Antibody variants against the UPF0102 protein GCM10010995_04080

The starting design was an antibody Fv modelled against the UPF0102 protein GCM10010995_04080 from Fastidiosibacteraceae. Its heavy chain (HC) and light chain (LC) sat over a target loop, the flanking strands and a neighbouring helical surface. All structures and outcomes here came from a structural model and are plausible predictions that no experiment has checked.

Target sequence: MSRSIGGEAENKALVFLETQGFSLIAKNFLTPLGEIDLIGQIADVLIFVEVKARKSAQFGSALEMVTKSKQIKVRKTAQVFLQQHPHYQHAECRFDVIGMTGDDIQWVQAAF

Starting design: VH: QITLKESGPTLVKPTQTLTLTCTVSGFSLTSYDVHWIRQPPGKALEWLGVISSRGRIYYNAAFMSRLTITKDNSKNQVVLTMNNMDPVDTATYYCARRDPDTDGYDYWGQGTLVTVSS VL: DIQMTQSPSSLSASVGDRVTITCKASQDILELLAWYQQKPGKAPKLLIYDASNLYTGVPDRFSGSGYGTDFTFTISSLQPEDIATYFCQQVFGWPFTFGQGTKLEIK

Computed backbone of the complex, before any changes:
């Protein structure tokens, strides 16, 4: 069946991140609190990634598309992930945002 | 005004299929998750399942084999279907909206009592 | 499934009394717990979220505390309109589960 526009952006973001040494752990990690688009590691750093599809005419940081409320929710959801996967509880954690405008990528590392 | 209202039959015979409709107003089904919860008389609430704002569905495994939740965003309707009803399924059925800021249910329907008996 | 065990199952107190209800989770749920009030014949009403945060419009005589597995709900000075059943809900994981409730009565 057809994939959503958000699902295509997530797949493109994953391919890009893998070229940067990202090893996928979970995709579309869903909890009652919310969803994290991609979870993975680069070296020993555990990275929680939000992927935002952007309009071609938009300027500015992809982080601006992630509200303060969403940032809080992603942090809480990451806590649930760590509770469910205790072997990662010692990992250095990071929250990144990827903006996708067609094939153009903006990667905001440690965005929040 | 934010409202949710359950509608459907109040009396169902054993083995029949229950269909309940939750009609919402004052918010978009594309912005909020809607959950189905039931309360047997004098007993604890039981969570049945959720359909998310994005259309993802999660069922309580205890009911999963006979439960279907669907929605129509344009009609502001969320539909619960439960097959093979039994007298132990007698309960008040609620739909409720999850508040993403608190993760609790900030608005509930009034509930509809469904009695299952021969 | 995460089991929520609530104590006591019923409680009788006088107007002005301090009332305490406890809820215990079968596993660590962080602070991801809500408290509800349900009056006879009505749908539940959210009082407390994230274990300790008062929901909008709820009187400040209601409070909550806890983290992990042990949670407490308190009414600092019981009022006549507080007659209801109170119950907790974990929002940590699917399926959501609820305490069996505490029926509060006035002496």
């Amino acid at each position: 069946m057809s994939r959503s526009i958000g699902g295509e952006a997530e797949n493109k973001a994953l391919v890009f991140l893998e070229t940067q040494g990202f090893s996928l752990i979970a995709k579309n990690f869903l909890t009652p609190l919310g969803e994290i688009d991609l979870i993975g590691q680069i070296a020993d750093v555990l990275i929680f990634v939000e992927v935002k599809a952007r309009k071609s005419a938009q300027f500015g940081s992809a982080l601006e598309m992630v509200t303060k409320s969403k940032q809080i929710k992603v942090r809480k959801t990451a806590q649930v992930f760590l509770q469910q996967h205790p072997h990662y509880q010692h990992a250095e954690c990071r929250f990144d945002v990827i903006g996708m405008t067609g094939d153009d990528i903006q990667w905001v590392q440690a965005a929040f | 005004q934010i409202t949710l209202k359950e509608s459907g039959p109040t009396l169902v015979k054993p083995t029949q299929t229950l269909t309940l409709t939750c009609t919402v107003s004052g918010f978009s089904l594309t912005s909020y998750d809607v959950h189905w919860i039931r309360q047997p008389p004098g007993k604890a609430l039981e969570w049945l399942g959720v359909i998310s704002s994005r259309g993802r569905i999660y069922y309580n495994a205890a009911f999963m084999s006979r439960l279907t939740i669907t929605k129509d965003n344009s009609k502001n309707q969320v539909v619960l279907t439960m097959n093979n009803m039994d007298p132990v399924d007698t309960a008040t059925y609620y739909c409720a909206r999850r508040d993403p800021d608190t993760d609790g249910y900030d608005y509930w329907g009034q509930g509809t009592l469904v009695t299952v008996s021969s | 499934d995460i089991q929520m065990t609530q104590s006591p199952s019923s409680l009788s107190a006088s107007v002005g009394d301090r009332v305490t209800i406890t809820c215990k989770a079968s596993q660590d749920i962080l602070e991801l717990l809500a408290w509800y009030q349900q009056k006879p014949g009505k749908a539940p009403k959210l009082l407390i979220y994230d274990a300790s945060n008062l929901y909008t419009g709820v009187p400040d005589r209601f409070s909550g505390s806890g983290y992990g597995t042990d949670f407490t709900f308190t009414i600092s000075s019981l009022q006549p309109e507080d007659i209801a059943t109170y119950f907790c809900q974990q929002v940590f994981g699917w399926p959501f589960t609820f305490g069996q409730g505490t029926k509060l009565e006035i002496k």

Numbering is sequential along each chain and follows no antibody scheme. Binder residues carry HC or LC, and the others belong to the target.

At the loop, LC W94 lay against target T31 and P32, LC F96 against P32, and both LC L32 and HC D103 against L33. Along the helical surface, LC L30 met target Q79, LC F92 covered V80 and Q83, and LC D28 rested on Q83. Salt bridges joined HC R54 and HC R56 to target E35, HC D103 to K73, and LC D50 to K76. Each variant was built on the best design so far, the incumbent, and compared with it.

1. The first variant combined HC R98L/D101I with LC W94Y. HC R98 had sat near the like charge of target K73, HC D101 had hydrogen-bonded to S69, and LC W94 had covered T31 and P32. The combination was computed to be unfavorable, and the starting design stayed. The model could not place this variant reliably. Losing a hydrogen bond and shrinking an aromatic ring may have outweighed any relief of repulsion, but the effects could not be separated.

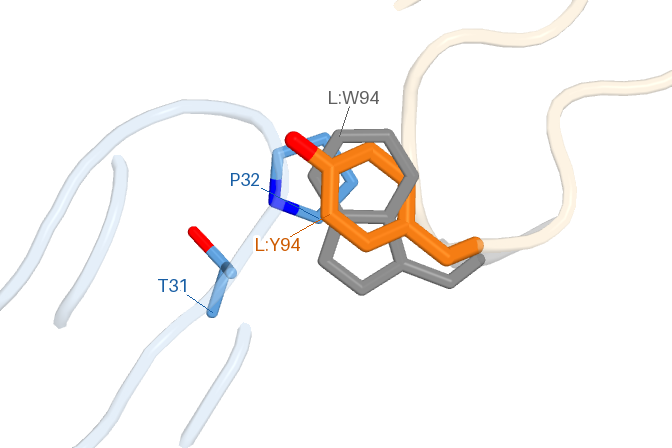
LC W94Y is laid onto the earlier design's pose beside target T31 and P32, with the old side chain gray, the new one orange and target residues blue. Dashes in these pictures mark polar contacts in a single prediction; the text counts only contacts that most of the models share.

2. Next came LC E31D/L32R/F92Y. In CDR-L1, LC E31 had grazed target K76 and LC L32 had leaned on L33, while LC F92 in CDR-L3 had covered V80 and Q83. This set was computed to be unfavorable and was dropped. No dependable pose emerged. An arginine would plausibly be ill suited to a hydrophobic contact near target lysines, although either of the other mutations could have contributed.

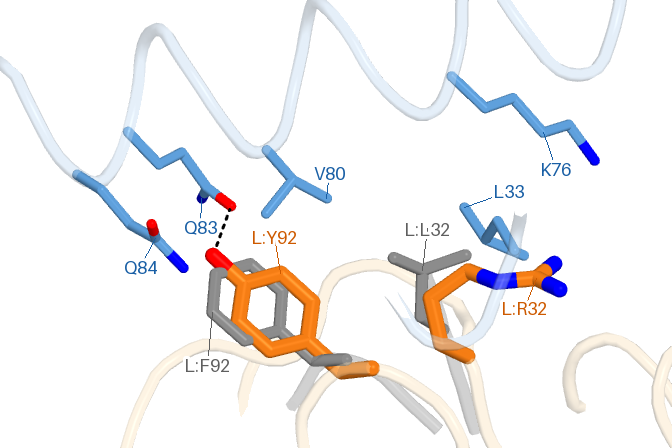
LC F92Y and LC L32R are shown with target L33, K76, V80, Q83 and Q84.

3. HC S52T changed a CDR-H2 serine that had no consistent contact with the target. The mutation was computed to be favorable, and the variant became the incumbent. The threonine just brushed target L30. Threonine keeps the hydroxyl and adds a methyl group, which may have filled a little space or steadied the loop, though so light a contact explains little.

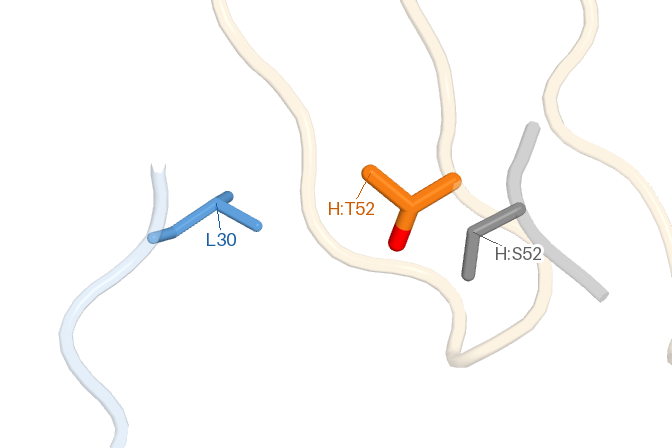
HC S52T is shown beside target L30.

4. LC D28H/L30F/L32Y put three rings into CDR-L1. LC D28 had rested on target Q83 and hydrogen-bonded to it, LC L30 had met Q79, and LC L32 had met L33. Computed to be favorable, the three mutations were carried forward together. LC H28 made a backbone hydrogen bond with Q83, and LC F30 stayed against Q79. LC Y32 kept L33 while reaching K76 and Q79, hydrogen-bonding to the latter. Elsewhere, HC D103 replaced LC E31 in a salt bridge with K76, and HC R98 no longer sat close to K73. Wider coverage of the helix or better charge pairing could have helped, but no single mutation could be credited.

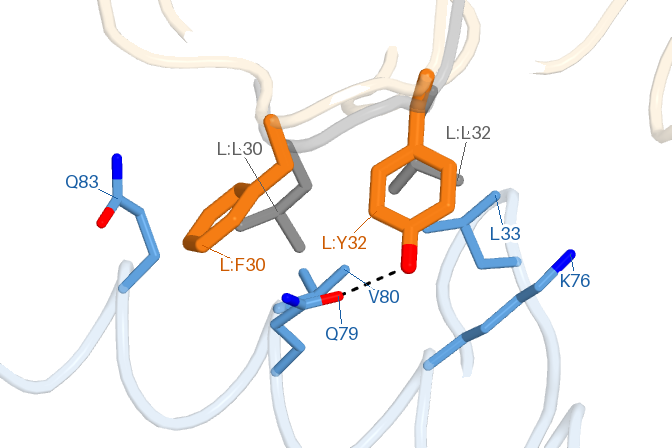
LC L32Y and LC L30F are shown with target L33, K76, Q79, V80 and Q83.

5. LC W94S replaced the CDR-L3 tryptophan lying on target T31 and P32 with a small polar residue. The result was computed to be strongly unfavorable, so the incumbent stood. The variant had no trustworthy pose. A flat indole packs well against a proline ring, and serine probably offered too little surface to take its place.

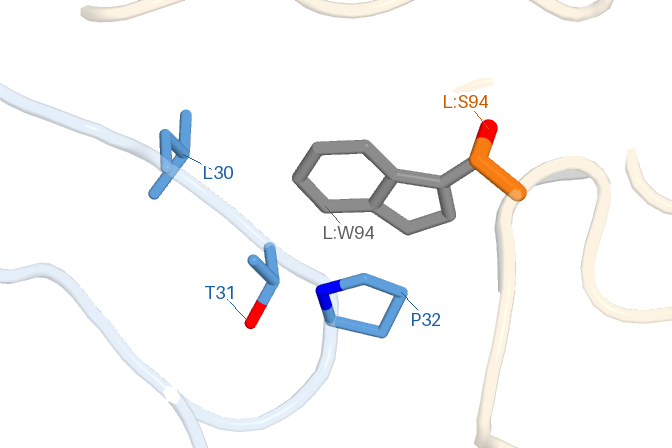
LC W94S is laid onto the earlier design's pose beside target L30, T31 and P32.

6. LC W94V exchanged the same tryptophan, over target T31 and P32, for a small hydrophobic residue. It too was computed to be strongly unfavorable and was discarded. Again the model settled on no clear placement. Together with the serine result, this suggested that hydrophobic character alone was insufficient, and that the size and flat shape of tryptophan mattered.

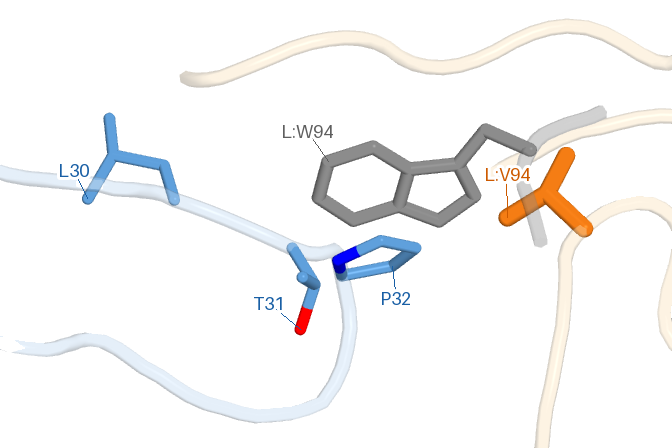
LC W94V is shown with target L30, T31 and P32.

7. With LC F96I, the other CDR-L3 ring on target P32 became a branched aliphatic side chain. The change was computed to be favorable and gave a new incumbent. Isoleucine kept the P32 contact, and LC W94 gained a hydrogen bond to the backbone of target L30, although HC R98 was again close to K73. The smaller side chain may have let the neighbouring tryptophan settle more snugly against the target.

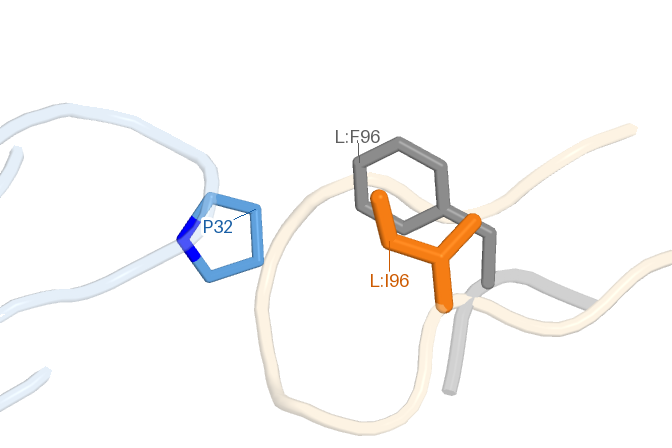
LC F96I is shown beside target P32.

8. LC Y32L/F92L/W94S replaced three aromatic residues. LC Y32 had touched target L33, K76 and Q79, and LC F92 had covered Q79, V80 and Q83. LC W94 had spanned target L30, T31 and P32, with its hydrogen bond to the backbone. The variant was computed to be unfavorable by a large margin and was set aside. Its pose was too uncertain for contacts to be read. LC W94S had been very costly alone and might account for this result, which therefore said little about the two leucines.

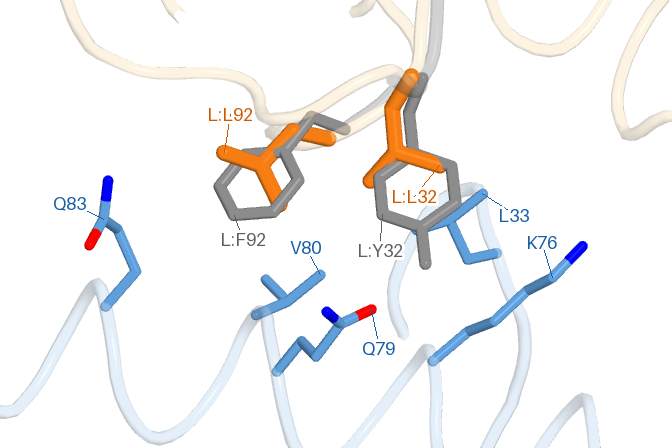
LC F92L and LC Y32L are laid onto the earlier design's pose with target L33, K76, Q79, V80 and Q83.

9. HC Y58V was joined with LC F30L/Y32L, which restored the original CDR-L1 leucines. HC Y58 had only grazed target L30, and LC F30 by now only grazed Q79 and Q83. LC Y32 had lain against L33, K76 and Q79 and hydrogen-bonded to Q79. This combination was computed to be favorable and took over as incumbent. HC V58 still just brushed target L30, LC L30 settled against Q79 and V80, and LC L32 kept only L33. HC R98 gained a hydrogen bond to the L33 backbone, LC F92 reached Q84, and LC H28 traded its backbone hydrogen bond with Q83 for packing. Smaller side chains may have allowed a closer overall fit. The credit could not be divided, but the rings at LC positions 30 and 32 were evidently dispensable in this setting.

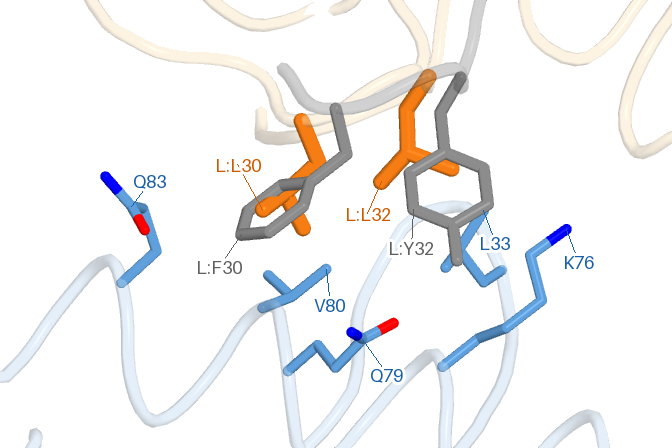
LC Y32L and LC F30L are shown with target L33, K76, Q79, V80 and Q83.

10. LC I96L swapped the isoleucine on target P32 for its isomer. The swap was computed to be neutral, so isoleucine stayed. Leucine met P32 as well, suggesting that the position of the branch mattered little at this side-chain size.

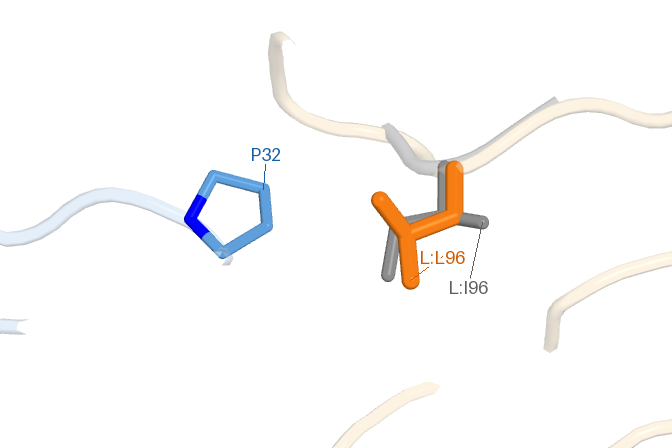
LC I96L is shown beside target P32.

11. HC D103I came with LC D50K/I96V. HC D103 had rested on target L33 and formed salt bridges with K73 and K76, LC D50 had paired with K76, and LC I96 had touched P32. Together the mutations were computed to be unfavorable, and none was kept. HC I103 retained L33 and LC V96 retained P32, but those salt bridges vanished and LC K50 found no lasting partner. HC R98 lost its bond to the L33 backbone, LC L30 lost V80 and gained Q83, and LC H28 gained hydrogen bonds with Q83. Depriving the target lysines of acidic partners while adding a positive charge nearby was the likeliest cost, though the valine was never tested alone.

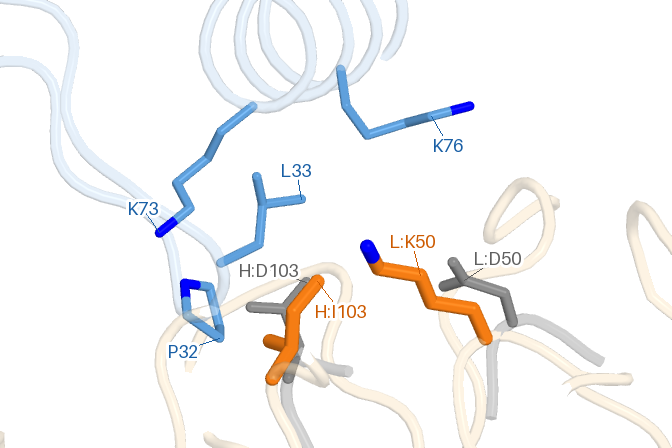
HC D103I and LC D50K are shown with target P32, L33, K73 and K76.

12. HC R56K altered a CDR-H2 arginine that had lain against target L30 and E35, formed a salt bridge with E35 and hydrogen-bonded to the N28 backbone. The variant was computed to be about level with the incumbent, which was retained. Lysine preserved the packing and salt bridge with E35 but gave up N28 and target L30. The charge pair therefore seemed the more important part of this residue's role.

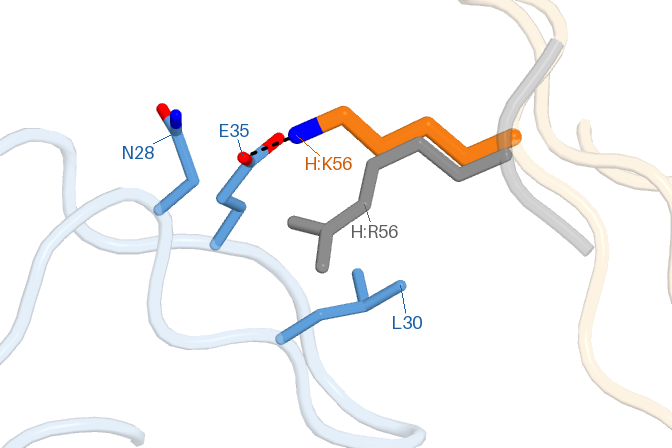
HC R56K is shown with target N28, L30 and E35.

13. HC R98H replaced the CDR-H3 arginine that had hydrogen-bonded to the backbone of target P32 and L33 while sitting near K73. No appreciable change was computed, and arginine remained. Histidine kept the P32 bond, while the L33 bond and the like-charge contact both disappeared. Histidine is mostly uncharged at neutral pH, so reduced repulsion may have offset the lost bond.

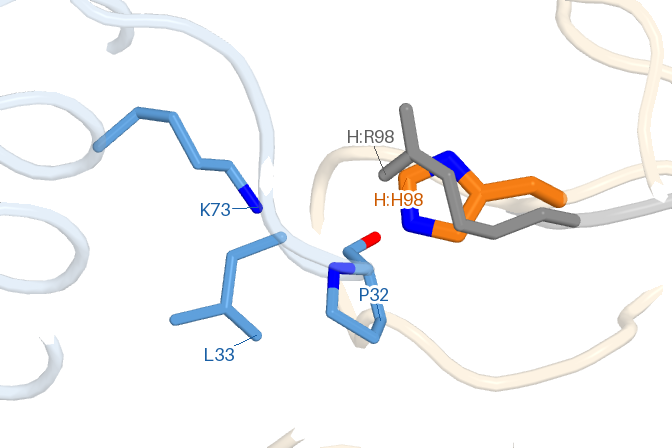
HC R98H is shown with target P32, L33 and K73.

14. LC W94S was tried on the present incumbent, where the tryptophan had covered target L30, T31 and P32 and hydrogen-bonded to the backbone of the first. The mutation was computed to be strongly unfavorable and was rejected. This time the contacts could be read: serine made no stable contact with the target. HC V58 now rested against target L30, apparently without making up for the missing indole.

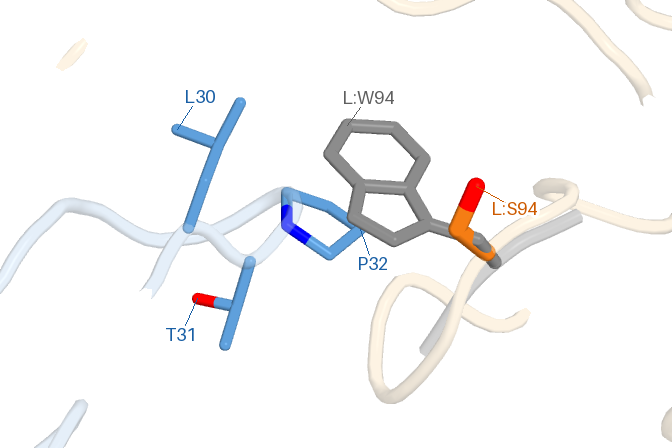
LC W94S is shown with target L30, T31 and P32.

15. HC S53D placed an acid in CDR-H2, where the serine had made no persistent target contact. Its effect was computed to be neutral, leaving the incumbent in place. The aspartate did not engage the target either, which probably explained why the added charge was tolerated.

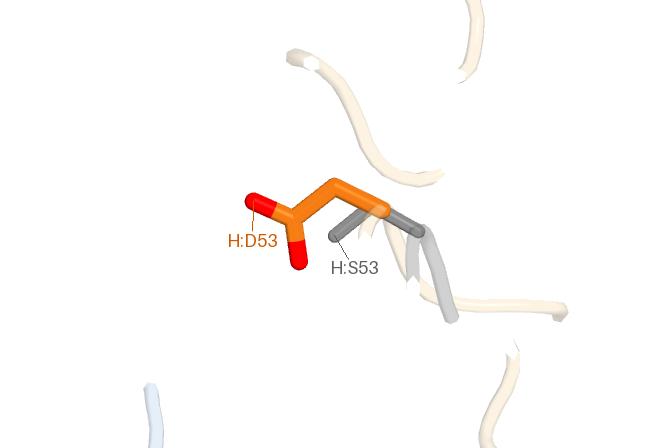
HC S53D is shown with no target residue near enough to be drawn.

The best design overall was variant 9, which differed from the start by HC S52T/Y58V and LC D28H/F96I. It was computed to be far more favorable than the starting design, and its interface was predicted with confidence.

Final design: VH: QITLKESGPTLVKPTQTLTLTCTVSGFSLTSYDVHWIRQPPGKALEWLGVITSRGRIVYNAAFMSRLTITKDNSKNQVVLTMNNMDPVDTATYYCARRDPDTDGYDYWGQGTLVTVSS VL: DIQMTQSPSSLSASVGDRVTITCKASQHILELLAWYQQKPGKAPKLLIYDASNLYTGVPDRFSGSGYGTDFTFTISSLQPEDIATYFCQQVFGWPITFGQGTKLEIK

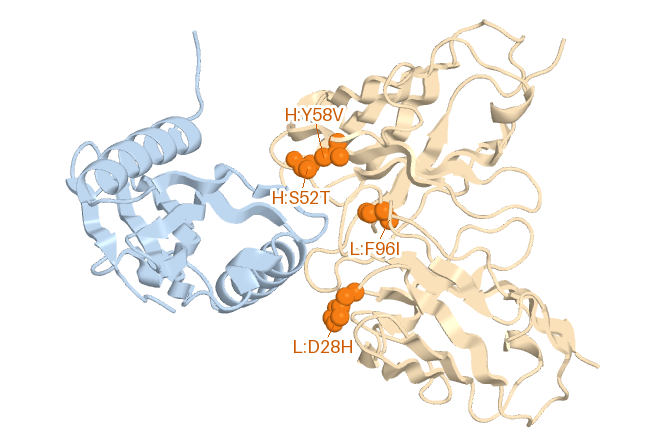
The whole final complex is shown with the target pale blue, the binder pale orange and the side chains that differ from the start as orange spheres.

The predictions most clearly favored tryptophan at LC 94, covering target L30, T31 and P32 and hydrogen-bonding to the backbone. Beside it, LC 96 did best with a medium aliphatic side chain, isoleucine or leucine, on P32. The best design extended this packing with leucine at LC 32 on target L33, leucine at LC 30 on Q79 and V80, phenylalanine at LC 92 on V80, Q83 and Q84, and histidine at LC 28 on Q83, although none of these positions was varied alone. Near target L30, threonine was preferred to serine at HC 52, while valine at HC 58 was supported only as part of a group.

Around this packing, the predictions favored complementary charges. Basic residues at HC 54 and HC 56 faced target E35, with HC R54 also reaching E10 and lysine serving about as well as arginine at HC 56. Acids at HC 103 and LC 50 suited the patch formed by target K73 and K76, where HC P100 also made a backbone hydrogen bond with K73. HC 98 accepted arginine or histidine as a hydrogen-bonding partner for the target loop's backbone. The predictions argued above all against a small residue at LC 94 and, on the weaker evidence of combined mutations, against removing those acids or adding positive charge at LC 32 or LC 50.